# Supplementary Note: A Helical Minibinder Against a YozE SAM-like Domain-Containing Protein

## The target and its site

The target was a YozE SAM-like domain-containing protein from Nocardioides, and the chain shown may be a single domain of it. The binder was a 94-residue helical minibinder, altered one design at a time, each starting from the best so far. All structures and outcomes here were computed from models, and none has been tested by experiment.

Target sequence: MSDRAIPTHETTPFTDWLREYADEDKIAGDLLGDMDDDTAVRGRDLSADELYDHVAAHNPHPEALAVIRRAARAGGYPFNRRE

Starting binder sequence: SKKAFLRIGAKFLKIIEKEIKKFFKKNKASRKELEKFGGFLIFKYRNDIKKDIKKFIKKNGLPSSSFDDLYKALIELAKKDLQLYFNELLAANN

The target's site was made mostly of helices, with loops at its edges. Target Arg69, Arg70, Arg73, Arg81 and Arg82 made much of it positively charged. Target Glu24, Asp25 and Glu63 supplied negative charge, while target Tyr52, Pro62, Leu65, Ala66 and Ala74 offered less polar surface. The binder met this site with its first and third helices.

## The Arg82 edge

The first design carried a single change, Asn87 to Asp, in helix 3 of the binder. The starting binder had not been placed reliably on the target, so no contact could be assigned to Asn87. With the change made, binding was predicted to be much better, and this design became the current lead. Asp87 came only lightly into contact with target Arg82. A negative charge near an arginine is a sensible pairing, but so slight a contact does not by itself explain so large a predicted gain.

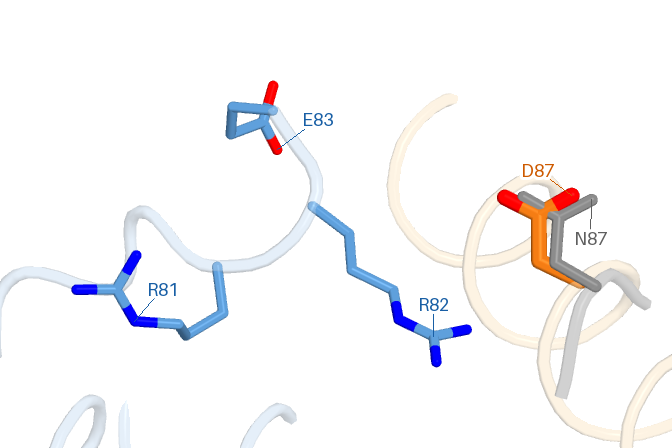
Close-up of Asn87 to Asp near target Arg81, Arg82 and Glu83, with the old side chain in gray, the new one in orange and the target's residues in blue. Dashes in these pictures mark polar contacts in a single prediction; the description keeps to bonds found in a majority of the models.

## Helices 1 and 3, from Gly75 to Pro62

The next design made four changes in helix 1: Lys3 to Arg, Ala10 to Met, Glu17 to Tyr and Lys21 to Arg. In the current lead, Lys3 lay against target Gly75 and Ala10 against target Ala74. Glu17 formed a salt bridge with target Arg70, and Lys21 formed one with target Glu63. There was reason to expect this group to make binding far weaker, so the lead was kept. No reliable placement emerged from which to read new contacts. Tyrosine cannot replace the negative charge of Glu17, which may have contributed, but the four effects cannot be separated.

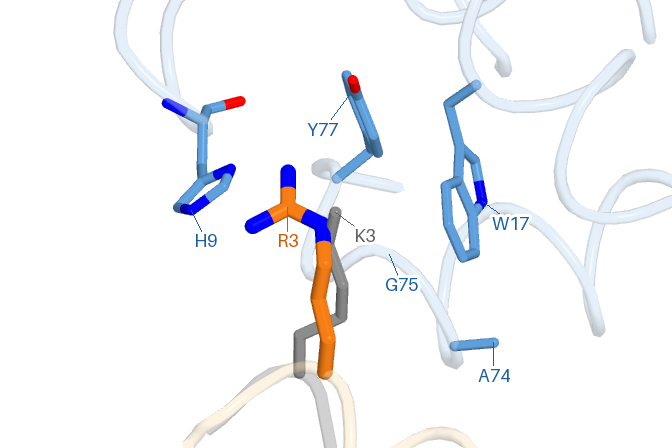
Close-up of Lys3 to Arg, laid onto the earlier design's pose, with target His9, Trp17, Ala74, Gly75 and Tyr77.

Another design combined Glu17 to Arg with three changes in helix 3: Leu84 to Arg, Glu88 to Phe and Leu89 to Ile. Leu84 had rested on target Arg69 and Arg82, and Leu89 on target Pro62. Glu88 had been busier, with a hydrogen bond to target Tyr52, a salt bridge with target Arg69, and packing against target Tyr52, Pro62 and Leu65. Association with the target was predicted to be strongly disfavored relative to the current lead, which stayed in place. The new contacts could not be determined. Two acids were lost and two arginines added opposite an arginine-rich surface, so charge repulsion is a plausible part of the cause.

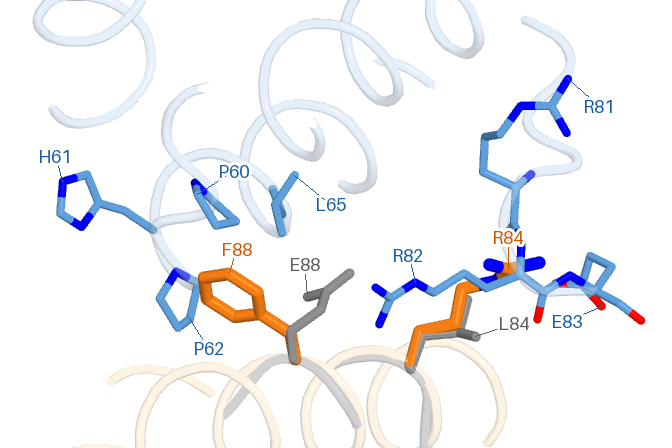
Close-up of Glu88 to Phe and Leu84 to Arg, laid onto the earlier design's pose, with target Pro60, His61, Pro62, Leu65, Arg81, Arg82 and Glu83.

The following design changed Lys3 to Arg, Lys21 to Leu, Glu88 to Arg and Ala92 to Leu. Lys3, Lys21 and Glu88 had the contacts already described, and the small Ala92 sat against target Pro62. The computed call was that binding went down by a wide margin, and the lead was retained. The model did not settle on a dependable arrangement. Reversing the charge at position 88, where the glutamate had paired with target Arg69, probably did not help, though its share of the loss is unknown.

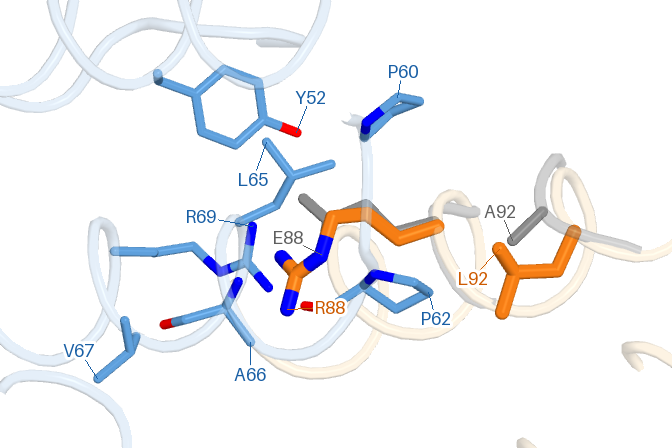
Close-up of Glu88 to Arg and Ala92 to Leu, laid onto the earlier design's pose, with target Tyr52, Pro60, Pro62, Leu65, Ala66, Val67 and Arg69.

Next came Lys21 to Gln, Lys80 to Asp, Leu84 to Asn and Glu88 to Asp. Besides the roles of Lys21, Leu84 and Glu88 given above, Lys80 in helix 3 formed a salt bridge with target Glu83 while lying close to the like charge of target Arg73. The predicted affinity of this design was flagged as sharply lower, and the lead did not change. Its contacts were left unresolved. Aspartate keeps the charge of Glu88 but is shorter, and asparagine is more polar than Leu84; either might have mattered, and the group does not show which.

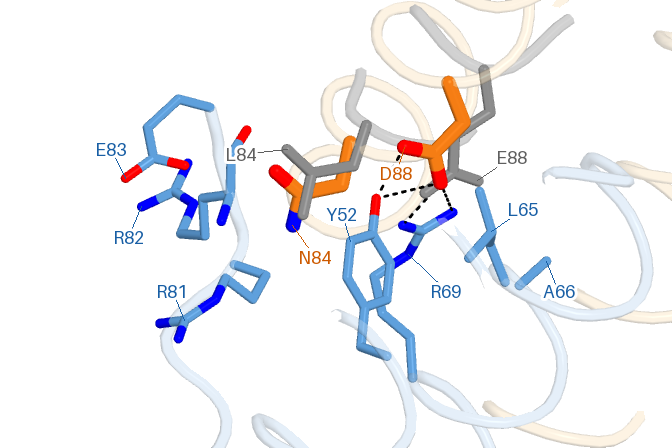
Close-up of Glu88 to Asp and Leu84 to Asn, with target Tyr52, Leu65, Ala66, Arg69, Arg81, Arg82 and Glu83.

A further design introduced Leu6 to Ala, Lys80 to Arg, Leu84 to Met and Leu89 to Phe. Leu6, in helix 1, had only a light touch on target Arg73 and Gly76. The other three had met target Arg73 and Glu83, target Arg69 and Arg82, and target Pro62, respectively. This design was predicted to bind the target much worse than the lead, which was carried on. No trustworthy contacts replaced the old ones. All four changes kept the general character of the side chain, so chemistry alone does not account for the size of the loss.

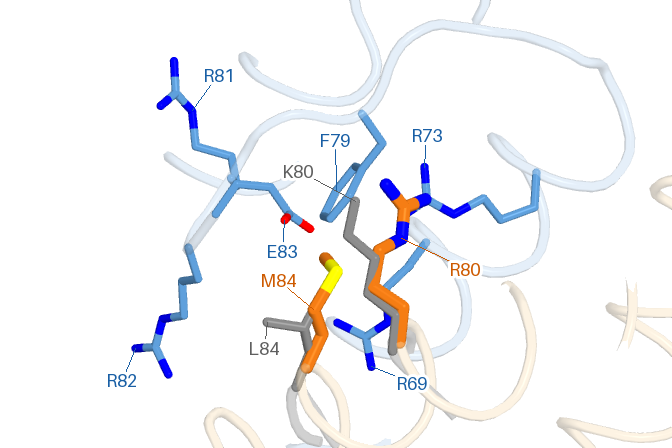
Close-up of Leu84 to Met and Lys80 to Arg, laid onto the earlier design's pose, with target Arg69, Arg73, Phe79, Arg81, Arg82 and Glu83.

## The start of helix 1, around Ala74

One design tested Leu6 to Pro alone, replacing the leucine that only grazed target Arg73 and Gly76. With this change, binding was likely to be much poorer, and the lead remained as it was. The binder could no longer be placed with confidence. Proline tends to disrupt a helix, and this position lies within helix 1, so damage to the binder's own shape is a more likely cause than the loss of so light a contact.

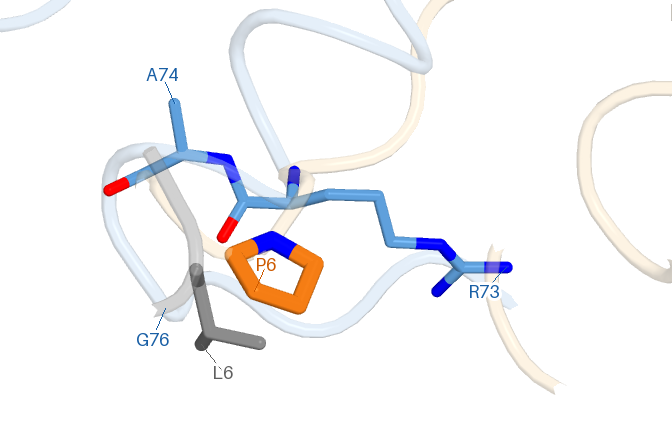
Close-up of Leu6 to Pro, laid onto the earlier design's pose, with target Arg73, Ala74 and Gly76.

The design after it joined Lys3 to Arg, Glu17 to Arg, Leu84 to Ala and Glu88 to Thr. These positions had met target Gly75, target Arg70, target Arg69 with Arg82, and the cluster of target Tyr52, Pro62, Leu65 and Arg69. There was reason to expect much weaker binding, and the lead stood. The replacement contacts remained unknown. The design gave up two negative charges that had faced target arginines, which is a reasonable suspicion but not an isolated cause.

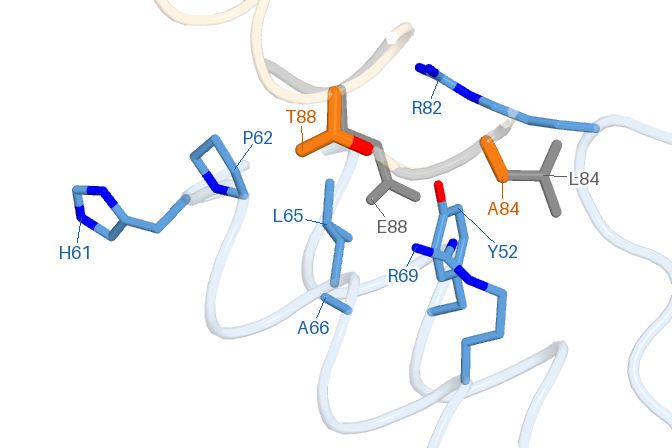
Close-up of Glu88 to Thr and Leu84 to Ala, laid onto the earlier design's pose, with target Tyr52, His61, Pro62, Leu65, Ala66, Arg69 and Arg82.

Another design carried Leu6 to Arg, Arg7 to Lys, Lys80 to Met and Gln83 to Glu. Arg7 had formed a salt bridge with target Glu24 and packed against target Ala74. Leu6 and Lys80 had the contacts noted earlier, and binder Gln83 had no steady one. Compared with the current lead, association was predicted to be heavily disfavored, so none of these changes was kept. The pose was again unreliable. Arg6 would bring positive charge close to target Arg73, a possible source of repulsion, though the four changes cannot be told apart.

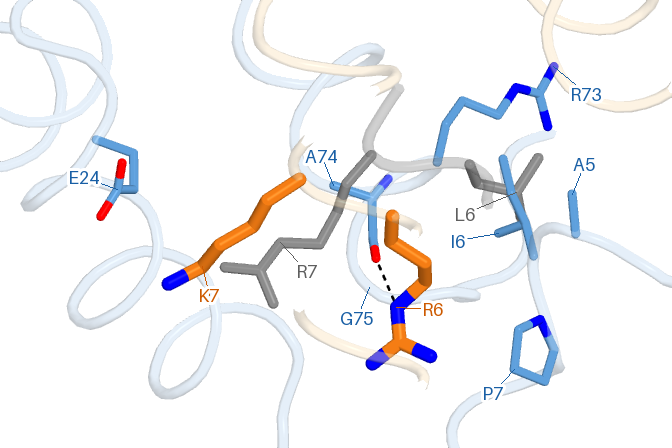
Close-up of Leu6 to Arg and Arg7 to Lys, with target Ala5, Ile6, Pro7, Glu24, Arg73, Ala74 and Gly75.

Four more helix 1 changes followed: Lys2 to Glu, Lys3 to Arg, Phe5 to Tyr and Lys21 to Ile. Lys2 and Phe5 had no steady target contact, while Lys3 lay on target Gly75 and Lys21 paired with target Glu63. The computed call was that binding went up by a large margin, and this design became the current lead. Arg3 now packed against target Trp17. Ile21 still lay on target Glu63 but without the salt bridge, and Glu2 and Tyr5 made no steady contact. Arginine's larger side chain may suit the face of a tryptophan, but the gain belongs to the group.

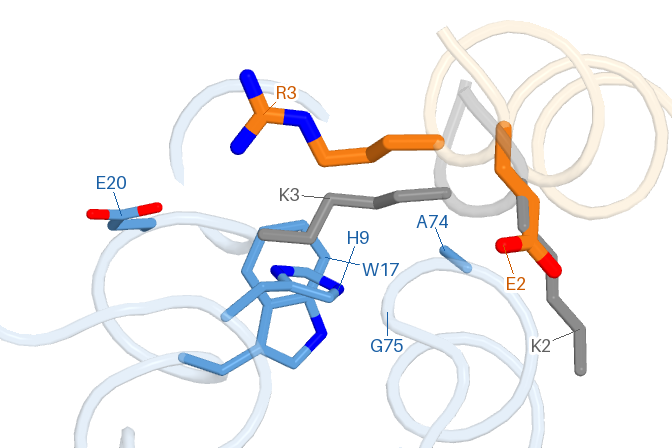
Close-up of Lys3 to Arg and Lys2 to Glu, with target His9, Trp17, Glu20, Ala74 and Gly75.

## The arginine patch: Arg69, Arg70 and Arg73

In helix 3, the next design changed Leu77 to Glu, Lys80 to Ala, Asp81 to Asn and Ala92 to Met. Leu77 had packed on target Arg73, and Lys80 had sat near that same arginine as a like charge. Asp81 had formed a salt bridge with target Arg73 and packed on target Arg69, and Ala92 had rested on target Pro62. The predicted affinity was flagged as plainly lower, and the lead was kept. Here the new contacts could be read. Glu77 gained a salt bridge with target Arg73, and the backbone of Leu6 gained a hydrogen bond to the same residue. Asn81 kept only target Arg69, now with a hydrogen bond, Ala80 had no steady contact, and Met92 stayed on target Pro62. Losing the charge at position 81 may have cost more than Glu77 returned, but the contacts do not settle it.

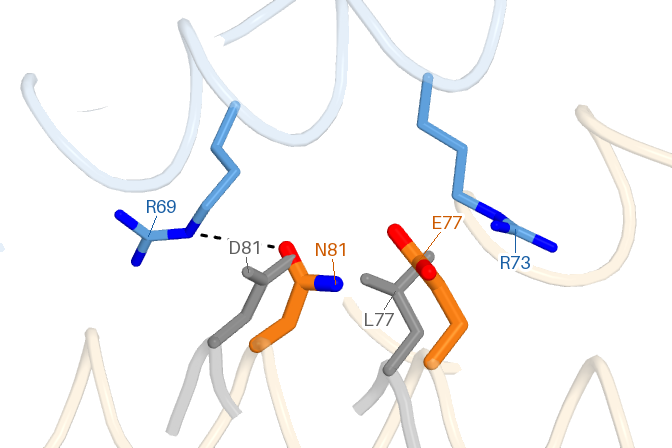
Close-up of Asp81 to Asn and Leu77 to Glu, with target Arg69 and Arg73.

Then came Leu6 to Tyr, Leu13 to Phe, Glu17 to His and Asp81 to Phe. In the current lead, Leu6 packed on target Ala74 and Leu13 on target Arg70, while Glu17 and Asp81 paired with target Arg70 and Arg73. This design was predicted to bind far worse, and it was set aside. No dependable contacts were found. It removed two acids facing arginines and added three bulkier aromatic rings, counting histidine; charge and size may both have played a part.

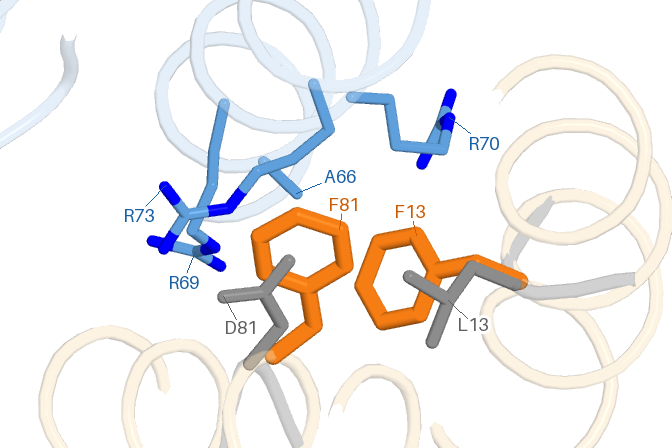
Close-up of Asp81 to Phe and Leu13 to Phe, laid onto the earlier design's pose, with target Ala66, Arg69, Arg70 and Arg73.

A related design held Arg3 to Tyr, Leu6 to Tyr, Arg7 to Leu and Asp81 to Glu. Arg3 had packed on target Trp17, Leu6 on target Ala74, and Arg7 had paired with target Glu24. Asp81 had its usual place beside target Arg69 and Arg73. Binding was likely to be much poorer with these changes, and the lead was unchanged. Nothing reliable could be said of the new contacts. Leu7 cannot pair with target Glu24 as Arg7 did, which is one possible cause among four.

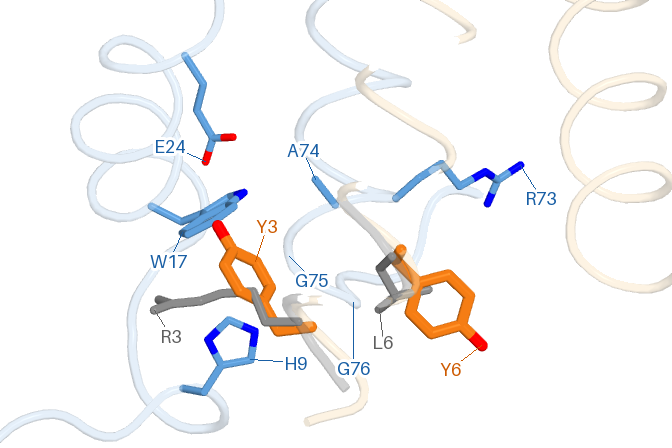
Close-up of Leu6 to Tyr and Arg3 to Tyr, laid onto the earlier design's pose, with target His9, Trp17, Glu24, Arg73, Ala74, Gly75 and Gly76.

## Glu24, Arg82 and the Pro62 surface

The design that followed changed Arg7 to Lys, Phe56 to Leu, Lys79 to Glu and Leu84 to Ile. Arg7 had paired with target Glu24 and packed on target Ala74, and Leu84 had rested on target Arg69 and Arg82. Phe56, in helix 2, and Lys79 had no steady target contact. There was reason to expect stronger binding, by a plain margin, and this design became the current lead. Lys7 kept the salt bridge with target Glu24, and Ile84 kept both of its arginines. Leu56 and Glu79 still had no steady contact. The interface changed little, so the contacts do not explain the gain.

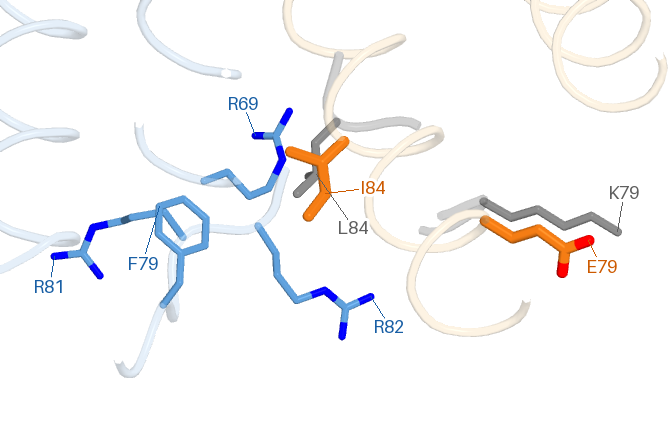
Close-up of Leu84 to Ile and Lys79 to Glu, with target Arg69, Phe79, Arg81 and Arg82.

Next were Lys7 to Gly, Ile21 to Phe, Lys59 to Ser and Asp81 to Asn. Lys7 had paired with target Glu24, Ile21 had packed on target Glu63, and Asp81 had held target Arg69 and Arg73. Lys59, in helix 2, had no steady contact. Association was predicted to be strongly disfavored against the current lead, which was retained. The model offered no firm placement. Glycine has no side chain to reach target Glu24 and also loosens helices, so it is a fair suspect, though not an isolated one.

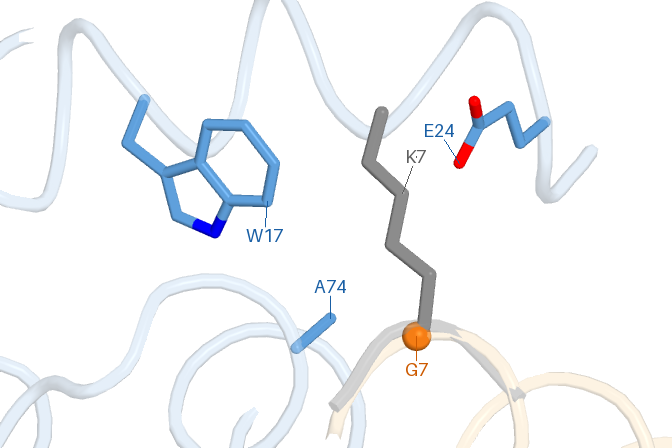
Close-up of Lys7 to Gly, laid onto the earlier design's pose, with target Trp17, Glu24 and Ala74.

The next design brought in Leu13 to Trp, Leu77 to Gln, Tyr85 to Trp and Leu89 to Phe. Leu13 had packed on target Arg70, Leu77 on target Arg73, Tyr85 on target Pro62 and Ala66, and Leu89 on target Pro62. The computed call was that binding fell steeply, and the lead was kept. The new contacts stayed uncertain. Three of the four side chains became larger, and crowding is a possible explanation.

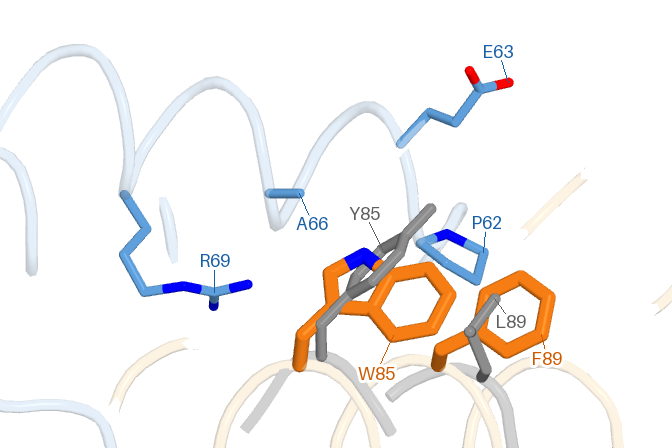
Close-up of Tyr85 to Trp and Leu89 to Phe, laid onto the earlier design's pose, with target Pro62, Glu63, Ala66 and Arg69.

## The Arg70 and Glu24 corner

Glu17 to Arg was then tested alone, at the position whose glutamate formed a salt bridge with target Arg70. The predicted affinity was flagged as far lower, and the lead stayed the same. The binder had no confident placement. With only one change made, the inference is clearer: an attractive pair of charges had been replaced by two positive ones.

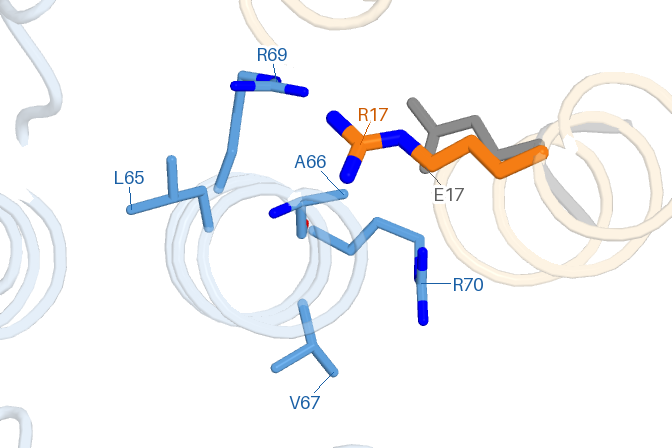
Close-up of Glu17 to Arg, laid onto the earlier design's pose, with target Leu65, Ala66, Val67, Arg69 and Arg70.

One more design contained Leu6 to Arg, Lys14 to Pro, Asn60 to Leu and Ala92 to Leu. Lys14 had made a hydrogen bond to the backbone of target Glu24 and packed on target Asp25 and Arg70. Leu6 and Ala92 had lain on target Ala74 and Pro62, and Asn60 had no steady contact. The design was predicted to bind much worse than the current lead, which was not replaced. No reliable contacts could be read. A proline at position 14, within helix 1, could both disturb the helix and remove the lysine's contacts, but its share is unknown.

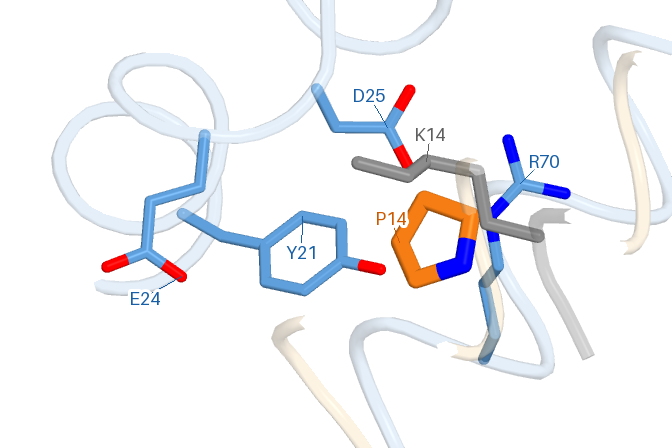
Close-up of Lys14 to Pro, with target Tyr21, Glu24, Asp25 and Arg70.

## What this target wants from a binder

The best design overall was the one carrying Arg7 to Lys, Phe56 to Leu, Lys79 to Glu and Leu84 to Ile on top of the earlier accepted changes. It was predicted to bind far better than the starting binder.

Final binder sequence: SERAYLKIGAKFLKIIEKEIIKFFKKNKASRKELEKFGGFLIFKYRNDIKKDIKKLIKKNGLPSSSFDDLYKALIELAEKDLQIYFDELLAANN

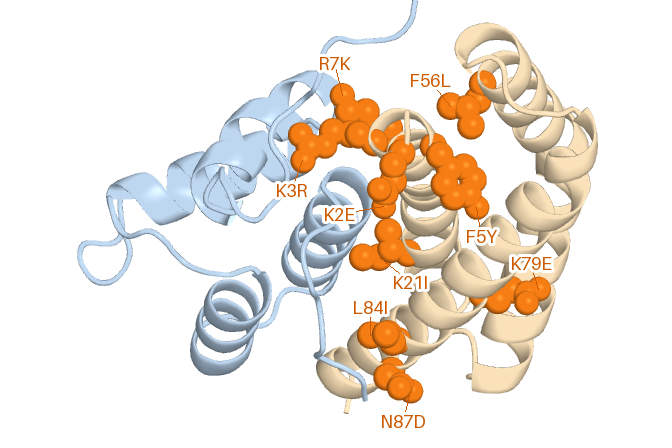
The whole final complex, with the target in pale blue, the binder in pale orange, and the side chains that differ from the start as orange spheres.

The predictions favored acids on the binder where the target shows arginines. Glu17 faced target Arg70, Asp81 faced target Arg69 and Arg73, and Glu88 reached target Arg69 and Tyr52. The case was firmest at position 17, where arginine alone was enough for a large predicted loss. No replacement at position 81 or 88 was accepted, but each was tried only alongside other changes.

They also favored a basic residue at position 7, facing target Glu24. Either arginine or lysine could serve there. Lys14 worked beside the same acid, and Arg3 lay against target Trp17 and Gly75. At position 21, isoleucine was accepted although it gave up a salt bridge.

Elsewhere the interface used modest, mostly nonpolar side chains: Leu6 and Ala10 on target Ala74, Leu13 on target Arg70, Leu77 on target Arg73, Ile84 on target Arg69 and Arg82, and Tyr85, Leu89 and Ala92 around target Pro62. Larger replacements at positions 6, 10, 13, 85 and 92 appeared only in groups that lost, so caution about bulk is reasonable but unproven. Proline at position 6 is best avoided, since it was predicted to be harmful alone.

Lys80 remained close to target Arg73 and looks like a weak point, yet no replacement tried there was accepted. It is an open question rather than a rule.